# A nanobody against a Vibrio winged helix-turn-helix protein

The starting design is a nanobody (VHH) that meets its target, a winged helix-turn-helix domain-containing protein from Vibrio, mainly through CDR1 and CDR3. Every structure and binding outcome here is computed, and none is measured.

Target sequence: MSKVTQAKQVIEHVAKYGSINSIEAIRHYGITRLSAVVYSLKNTQHALKEGTRDGKFTVYVPDFDARLGALKAAQEVELRDAKTGADAARISAHYTALFMKVHQQMK

Starting nanobody: QVQLVESGGGLVQPGGSLRLSCAASRSITLIYRMGWYRQAPGKERESVASHSDDGSTNYADSVKGRFTISRDNAKNTVYLQMNSLKPEDTAVYYCTTFHDVLFEESWGQGTQVTVSS

The predicted pose of the binder on its target:
């Protein structure tokens, strides 16, 4: 199973249930190395961090600070590469919507 | 959402050449990785070539030295130059994009390449 497919499963699970642990990852998706999948989401709008442990099992939850930081860095890169003012406006509007979505999730 | 349209496929004899094009529906920035996948009948889809945001390229072993990916950012287009074509290259070829931070991918609908006498 590709790492992109496993990452999408983790993203969707966390969006639906708020967290994921290694038992859930194995049972629902066959993911045996959840930490590797979490690492691959580092520096993305789907970044996760360790939450409160559930016994001996690590629980991963949304990392909102990392998500906002990743989006801000990506916005800066895209704006530098923008060819026209219309492209810059489109990029700005797109990232504004993404920032608002993350802030709504934090509430 | 980026829409991708492939063109340039067709029927060609072994040893021949084709140039595939993939046009994006709108201006895309360099942060998007561009690539080509292919799927032959009865086989899984496989990566053929990719062009990363830093300009580096990667190729499947089966096409190295024969295929070249290139990108024209002014035209929002990526190309796959296919030389020394073999019957084994017969497949539907798909253009793809991926944004590493947004973790988003887009796929074209594909273009048929048939290598046969």
């Amino acid at each position: 199973m590709s790492k992109v497919t496993q990452a999408k499963q983790v993203i969707e699970h966390v969006a639906k249930y708020g967290s994921i642990n290694s038992i859930e990852a194995i049972r629902h998706y066959g993911i045996t190395r959840l930490s590797a999948v979490v690492y691959s989401l580092k520096n993305t709008q789907h970044a996760l961090k360790e939450g409160t442990r559930d016994g001996k099992f690590t629980v991963y939850v949304p990392d909102f600070d990392a998500r906002l930081g990743a989006l801000k860095a990506a916005q800066e890169v895209e704006l530098r590469d923008a060819k026209t003012g219309a492209d810059a406006a489109r990029i700005s509007a797109h990232y504004t919507a993404l920032f608002m979505k993350v802030h709504q999730q934090m509430k | 959402q980026v829409q991708l349209v492939e063109s340039g496929g067709g029927l060609v004899q072994p040893g021949g050449s084709l140039r595939l094009s993939c046009a994006a529906s709108r201006s895309i920035t360099l942060i998007y990785r561009m690539g080509w996948y292919r799927q032959a009948p009865g086989k899984e889809r496989e990566s053929v070539a990719s062009h990363s945001d830093d300009g580096s390229t990667n190729y499947a072993d089966s096409v190295k030295g024969r295929f070249t990916i290139s990108r024209d950012n002014a035209k929002n287009t990526v190309y796959l130059q296919m030389n020394s074509l073999k019957p084994e290259d017969t497949a539907v070829y798909y253009c793809t994009t991926f944004h590493d931070v947004l973790f988003e991918e887009s796929w074209g609908q594909g273009t048929q390449v048939t290598v046969s006498s």

Numbering runs sequentially along each chain and follows no antibody scheme. CDR1 lies against the target's helical residues from Ala74 to Asp81 and reaches Asp87 and Arg90. CDR3 pairs its backbone with the target's Gln45 loop and extends to a hydrophobic patch around Val4, Ala7, Ile11 and Leu41. The binder's framework residues Asn73 and Asn76 hydrogen-bond to the target's Lys83.

Each candidate adds substitutions to the best binder so far, called the template, and is compared with it.

## CDR1 and the acidic helix

The first candidate is T29I+L30H+I31E. The binder's Thr29 hydrogen-bonds to the target's Glu78 and rests on Asp81, Leu30 also lies on Asp81, and Ile31 covers Ala74, Val77 and Glu78. In this model, the set appears to leave the binder worse at binding the target. His30 finds the target's Val77 and bonds to Asp81, but Ile29 and Glu31 only graze the surface, and the binder's His99 loses its hydrogen bond to Glu78. Removing a hydroxyl and adding negative charge probably suits this acidic helix poorly.

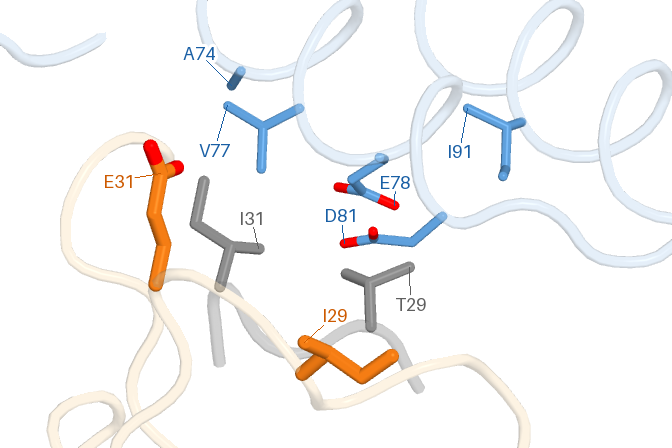
I31E and T29I near the target's Val77, Glu78 and Asp81, with old side chains gray, new ones orange and target residues blue. In every panel, a dashed line is a polar contact in that particular model; the description keeps to bonds found in a majority of the models.

Next comes S27D+L30S+L102Y. The binder's Ser27 hydrogen-bonds to the target's Asp87 and Arg90, Leu30 rests on Asp81, and Leu102 sits against Gln45 and Leu98. At first pass, the prediction is that these substitutions hurt binding badly. No reliable pose emerges, so there are no new contacts to read. Repulsion between the binder's Asp27 and the target's Asp87 is one plausible cause, and crowding by the larger Tyr102 is another.

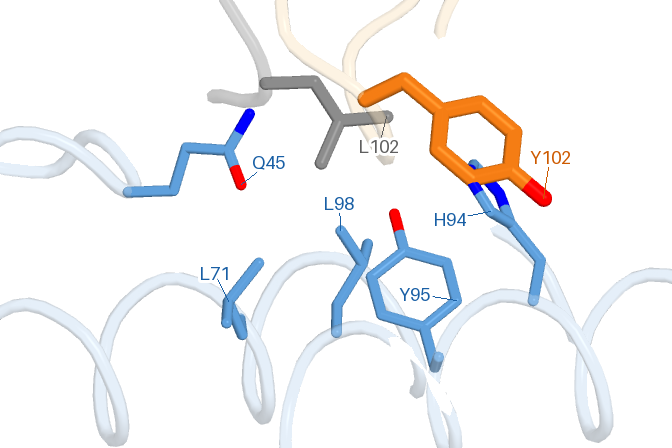
L102Y, overlaid on the template's pose, beside the target's Gln45, Tyr95 and Leu98.

I28V+I31S shortens the binder's Ile28, which just brushes the target's Lys83, and Ile31, which covers Ala74, Val77 and Glu78. Introducing the pair is predicted to leave binding about intact. Val28 has no lasting contact, Ser31 touches only the target's Glu78, and the binder's Leu102 picks up Tyr95. The hydrophobic contacts of Ile31 may therefore be dispensable, or offset by that gain. The starting design remains the template.

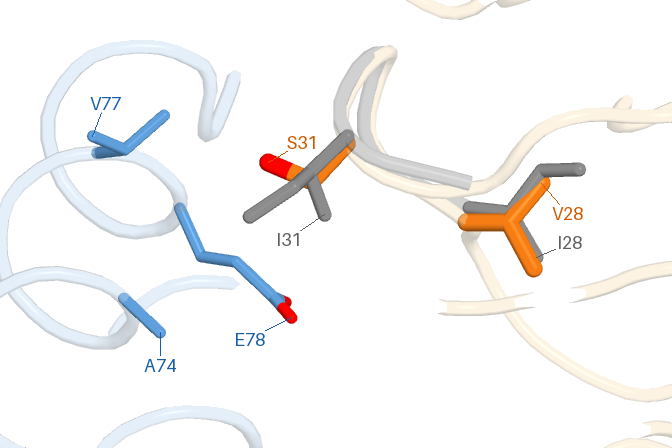
I31S and I28V, with the target's Ala74, Val77 and Glu78.

## CDR3 beside the Gln45 loop

S27N+V101P+E105M touches both loops. The binder's Ser27 bonds to the target's Asp87 and Arg90, and Glu105 forms a salt bridge with Lys8. Val101 pairs backbone to backbone with the target's Gln45 while its side chain lies on Ala70 and Ala74. With these substitutions, the modelled complex seems much more loosely bound, and its pose is uncertain. Proline lacks an amide hydrogen and restricts the backbone, which could spoil the pairing, while methionine cannot form the salt bridge.

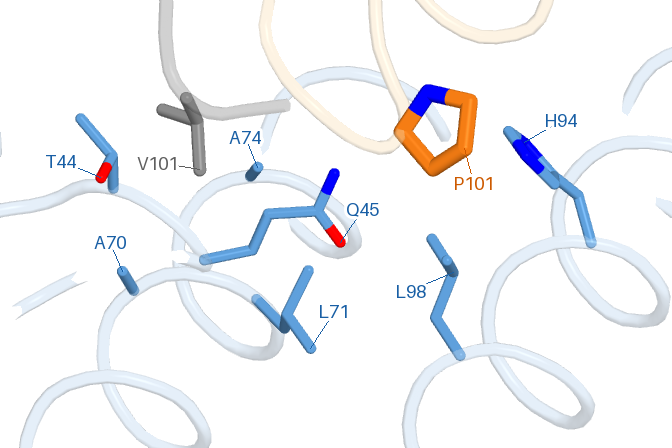
V101P, superposed on the template's pose, near the target's Gln45, Ala70 and Ala74.

S27N+H99D+V101F again replaces the binder's Ser27 and Val101, along with His99, which hydrogen-bonds to the target's Glu78 and Tyr95. In this model, the candidate appears far worse at binding, with no dependable placement. The binder's Asp99 would face the like-charged Glu78 of the target, and Phe101 may be too large for the site valine occupies.

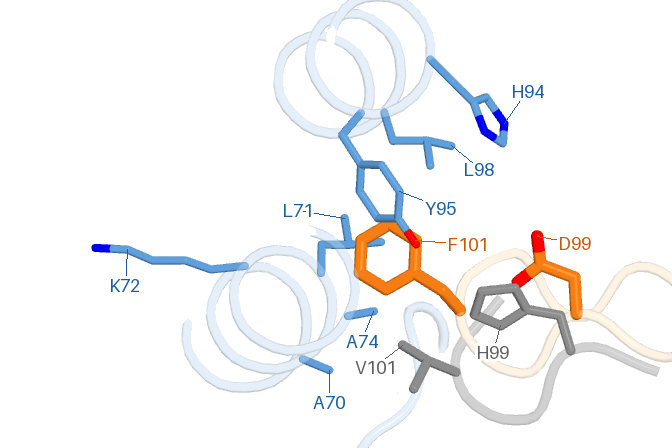
V101F and H99D, overlaid on the template's pose, near the target's Ala70, Ala74 and Tyr95.

In T29R+V101N+E104Q, the binder gives up Thr29 on the target's Glu78 and Asp81, Val101 on Ala70 and Ala74, and Glu104, which skims Gln45. A quick reading of the prediction is that binding suffers greatly. The pose is again unresolved. A polar asparagine may be a poor partner for the alanine methyl groups, and arginine may be too long for position 29 despite its complementary charge.

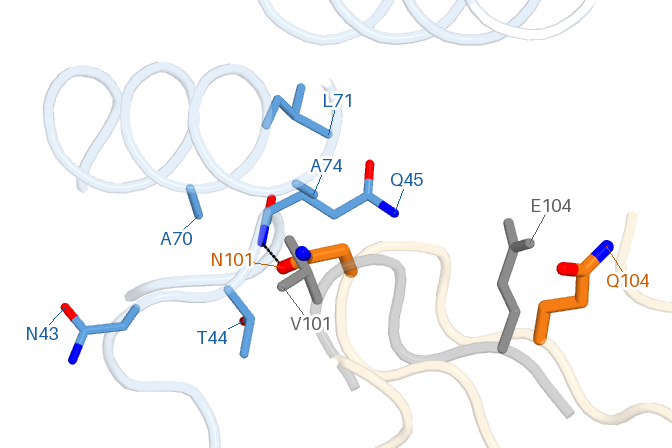
V101N and E104Q near the target's Thr44, Gln45, Ala70 and Ala74.

T29K+V101Y varies the same threonine, on the target's Glu78 and Asp81, and the same valine, on Ala70 and Ala74. Introducing these is expected to lower binding sharply. Yet Lys29 forms a salt bridge with the target's Asp81, Tyr101 keeps the backbone pairing and adds Ala73, and the binder's Phe103 gains Thr44. Against that, position 29 and His99 both lose their hydrogen bonds to the target's Glu78. The new contacts may come at the cost of the fit around that glutamate.

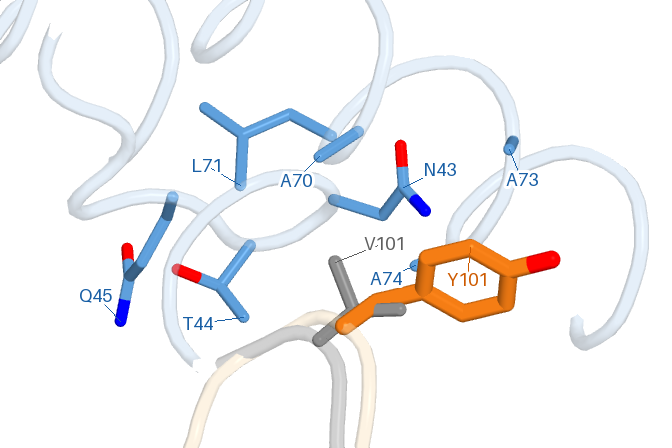
V101Y with the target's Gln45, Ala70, Ala73 and Ala74.

## CDR1 from Asp81 to Arg90

R26H+T29S changes the binder's Arg26, which lies against the target's like-charged Arg90, and Thr29, the hydrogen-bond partner of Glu78. With this pair, the predicted complex seems more tightly bound. His26 keeps the contact with the target's Arg90 and adds a hydrogen bond. Ser29 still rests on Glu78 and Asp81 but now bonds to Asp81. Relief of charge repulsion and a well-placed small hydroxyl could each contribute. This candidate becomes the template.

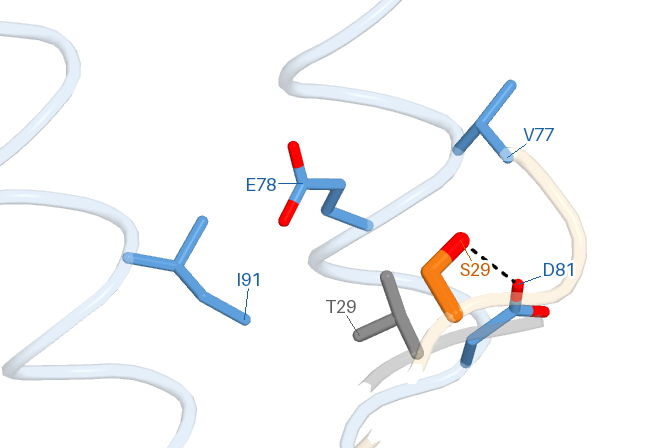
T29S beside the target's Val77, Glu78 and Asp81.

H26R+S29L+R33N replaces the binder's His26 on the target's Arg90, Ser29 on Glu78 and Asp81, and Arg33, which has no regular partner. In this model, the binder appears much worse at binding. None of the new side chains holds a contact. The binder also loses the hydrogen bonds from Leu30's backbone to the target's Asp81 and from His99 to Glu78, and Ile31 leaves Ala74. Renewed repulsion and a bulky nonpolar residue facing acids may together pry CDR1 away.

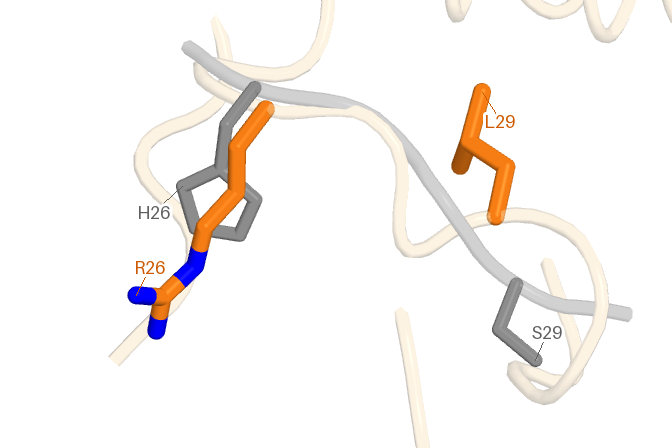
H26R and S29L, with the old binder superposed on the new pose and no target residue near enough to draw.

## CDR3 and the ends of the interface

H99K+F103W alters the binder's His99, bonded to the target's Glu78 and Tyr95, and Phe103, seated on Val4, Ala7, Ile11 and Leu41. On a first look, the pair seems very harmful to predicted binding, and no trustworthy pose results. Lysine complements glutamate in charge but may not reproduce histidine's hydrogen-bond geometry, and tryptophan may overfill the patch.

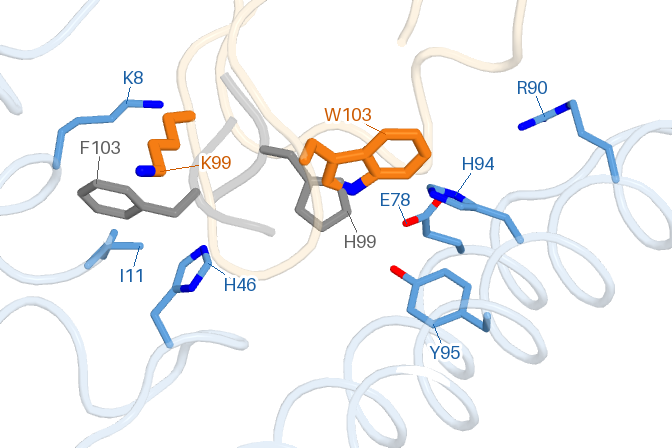
F103W and H99K, placed on the template's pose, near the target's Ile11, His46, Glu78 and Tyr95.

R33V+T96V+L102Y changes the binder's Arg33 and Thr96, neither in regular contact with the target, and Leu102, which lies against the target's Gln45 and Leu98. Introducing them is predicted to lower binding steeply, leaving the placement unsettled. Tyr102 recurs from an earlier candidate with a similar outcome, which suggests a poor fit, though the valines could also alter how the loops are supported.

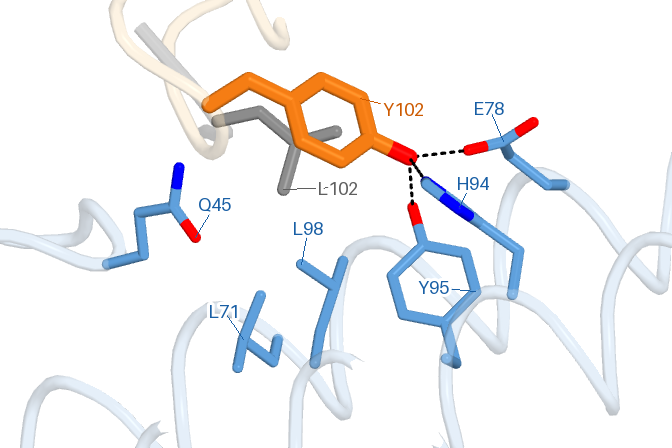
L102Y among the target's Gln45, Leu71, Tyr95 and Leu98.

S27M+E105Y acts at opposite ends of the interface. In the current template, the binder's Ser27 rests on the target's Asp87, and Glu105 has no persistent contact. With these substitutions, the computed complex seems far more loosely bound. The pose shifts: Met27 meets the target's Lys83, Tyr105 grazes Val4, and the binder's His26 leaves Arg90 altogether. The new contacts probably do not repay that displacement.

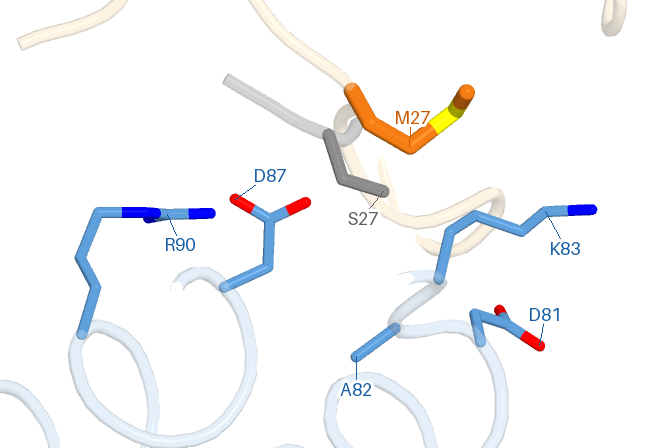
S27M near the target's Lys83, Asp87 and Arg90.

S27F+Y32W+F103R replaces the binder's Ser27 on the target's Asp87, Tyr32 at the edge of Glu78, and Phe103 on the hydrophobic patch. In this model, the set appears to leave the binder better at binding the target, and it becomes the template.

Phe27 spreads across the target's Asp81, Ala82, Lys83, Asp87 and Ile91. Trp32 lies on Glu78 and hydrogen-bonds to it, while Arg103 leaves the patch for Thr44 and His46. Elsewhere, the binder's Leu102 trades side-chain contact with the target's Gln45 for Tyr95, Glu104 bonds to His94, and Ile31 leaves Ala74. The broader CDR1 contact plausibly outweighs the lost patch, but no single substitution can be credited.

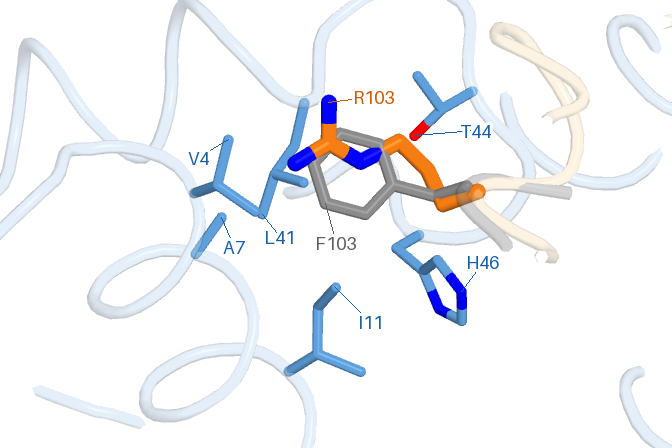
F103R with the target's Val4, Ala7, Ile11, Leu41, Thr44 and His46.

## Around Asp81, Lys83 and His94

S29N+E104R replaces the binder's Ser29, bonded to the target's Asp81, and Glu104, bonded to His94. A quick pass over the prediction suggests that binding is badly hurt, with no credible pose. Asparagine may be too large for serine's place, and reversing the charge at position 104 would probably break the histidine contact.

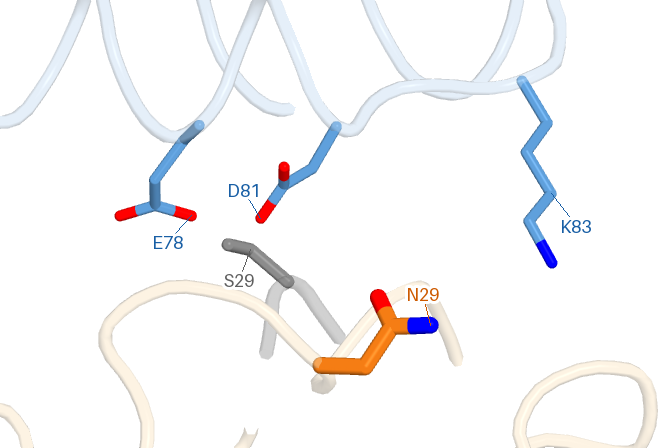
S29N, overlaid on the template's pose, near the target's Glu78, Asp81 and Lys83.

F27V+R103P changes the binder's Phe27, which spans the target's surface from Asp81 to Ile91, and Arg103, on Thr44 and His46. Introducing the pair is expected to reduce binding greatly, and the model cannot place the binder firmly. Valine probably covers too little of the ring's site, while proline may distort CDR3.

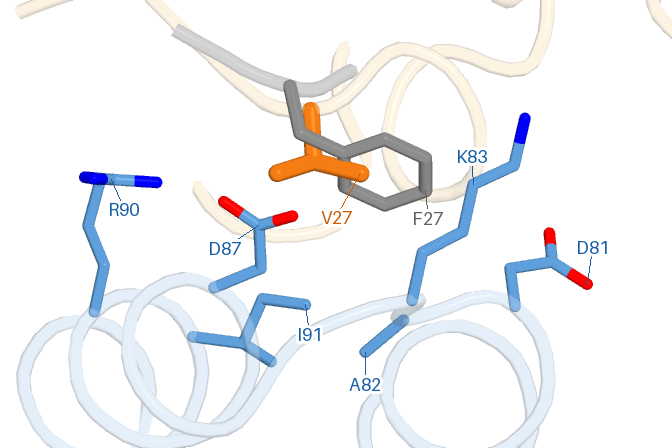
F27V, superposed on the template's pose, near the target's Asp81, Lys83, Asp87 and Ile91.

F27Y+D100E+L102F is chemically conservative. It alters the binder's Phe27 in that same site, Asp100, which brushes the target's Thr44, and Leu102, on Tyr95 and Leu98. With these substitutions, the predicted complex seems much more loosely bound and has no clear pose. Every side chain grows, so crowding is a reasonable guess, particularly as candidates with another aromatic at position 102 fare similarly.

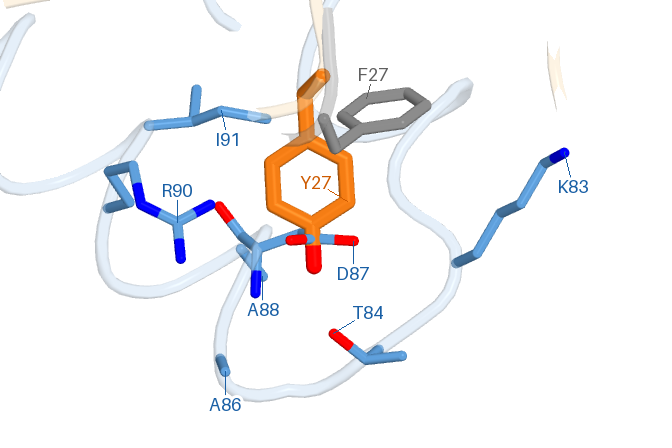
F27Y, placed on the template's pose, near the target's Lys83, Asp87, Arg90 and Ile91.

F27S+I31F+R103F replaces the binder's Phe27 between the target's Asp81 and Ile91, Ile31 on Val77 and Glu78, and Arg103 on Thr44 and His46. In this model, the candidate appears far worse at binding. Phe103 regains much of the hydrophobic patch, and Phe31 lies on the target's Ala74 and Val77, with the binder's Leu30 also reaching Val77. However, Ser27 scarcely reaches the target, and Ser29 loses both Glu78 and Asp81. Refilling the patch seems unable to compensate for a disturbed CDR1.

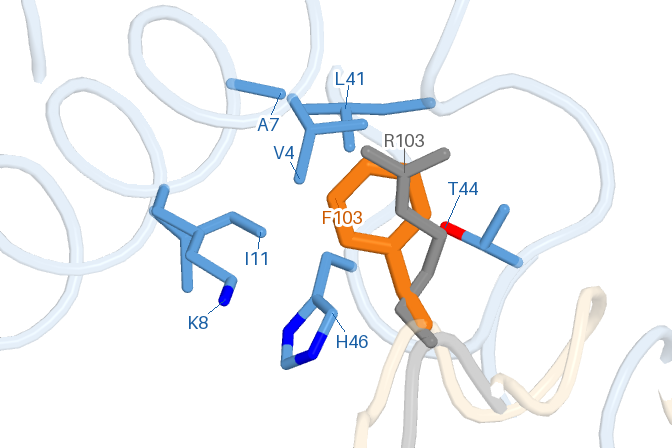
R103F with the target's Ala7, Ile11, Leu41, Thr44 and His46.

## What the target wants from a binder

The best design carries R26H+S27F+T29S+Y32W+F103R. It is predicted to bind far better than the starting design, with a confidently modelled interface.

Final nanobody: QVQLVESGGGLVQPGGSLRLSCAASHFISLIWRMGWYRQAPGKERESVASHSDDGSTNYADSVKGRFTISRDNAKNTVYLQMNSLKPEDTAVYYCTTFHDVLREESWGQGTQVTVSS

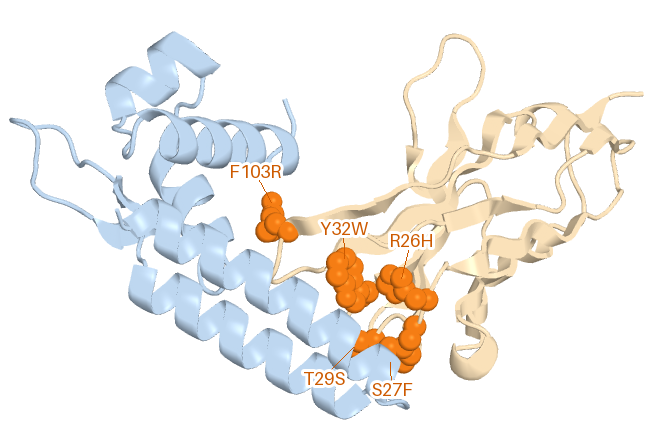
The whole final complex, with the target pale blue, the binder pale orange and side chains that differ from the start as orange spheres.

Because substitutions come in groups, these preferences are inferences. In CDR1, the predictions favor histidine at binder position 26 beside the target's Arg90, and phenylalanine at 27 across the turn around Lys83. They favor a small hydroxyl at 29 for the target's Asp81, and hydrogen bonds to Glu78 from the binder's Trp32 and His99. Position 31 appears to tolerate serine as well as isoleucine.

In CDR3, they favor a compact valine at 101 and leucine at 102, with both backbones bonded to the target's Gln45. The binder's Glu104 and Glu105 supply partners for the target's His94 and Lys8, and position 103 need not fill the hydrophobic patch.

The predictions argue against new acids facing the target's Glu78 or Asp87, arginine facing Arg90, larger side chains at binder positions 29, 101 and 102, and proline at 101 or 103. Added contacts are not enough when they come with the loss of hydrogen bonds to the target's acidic helix.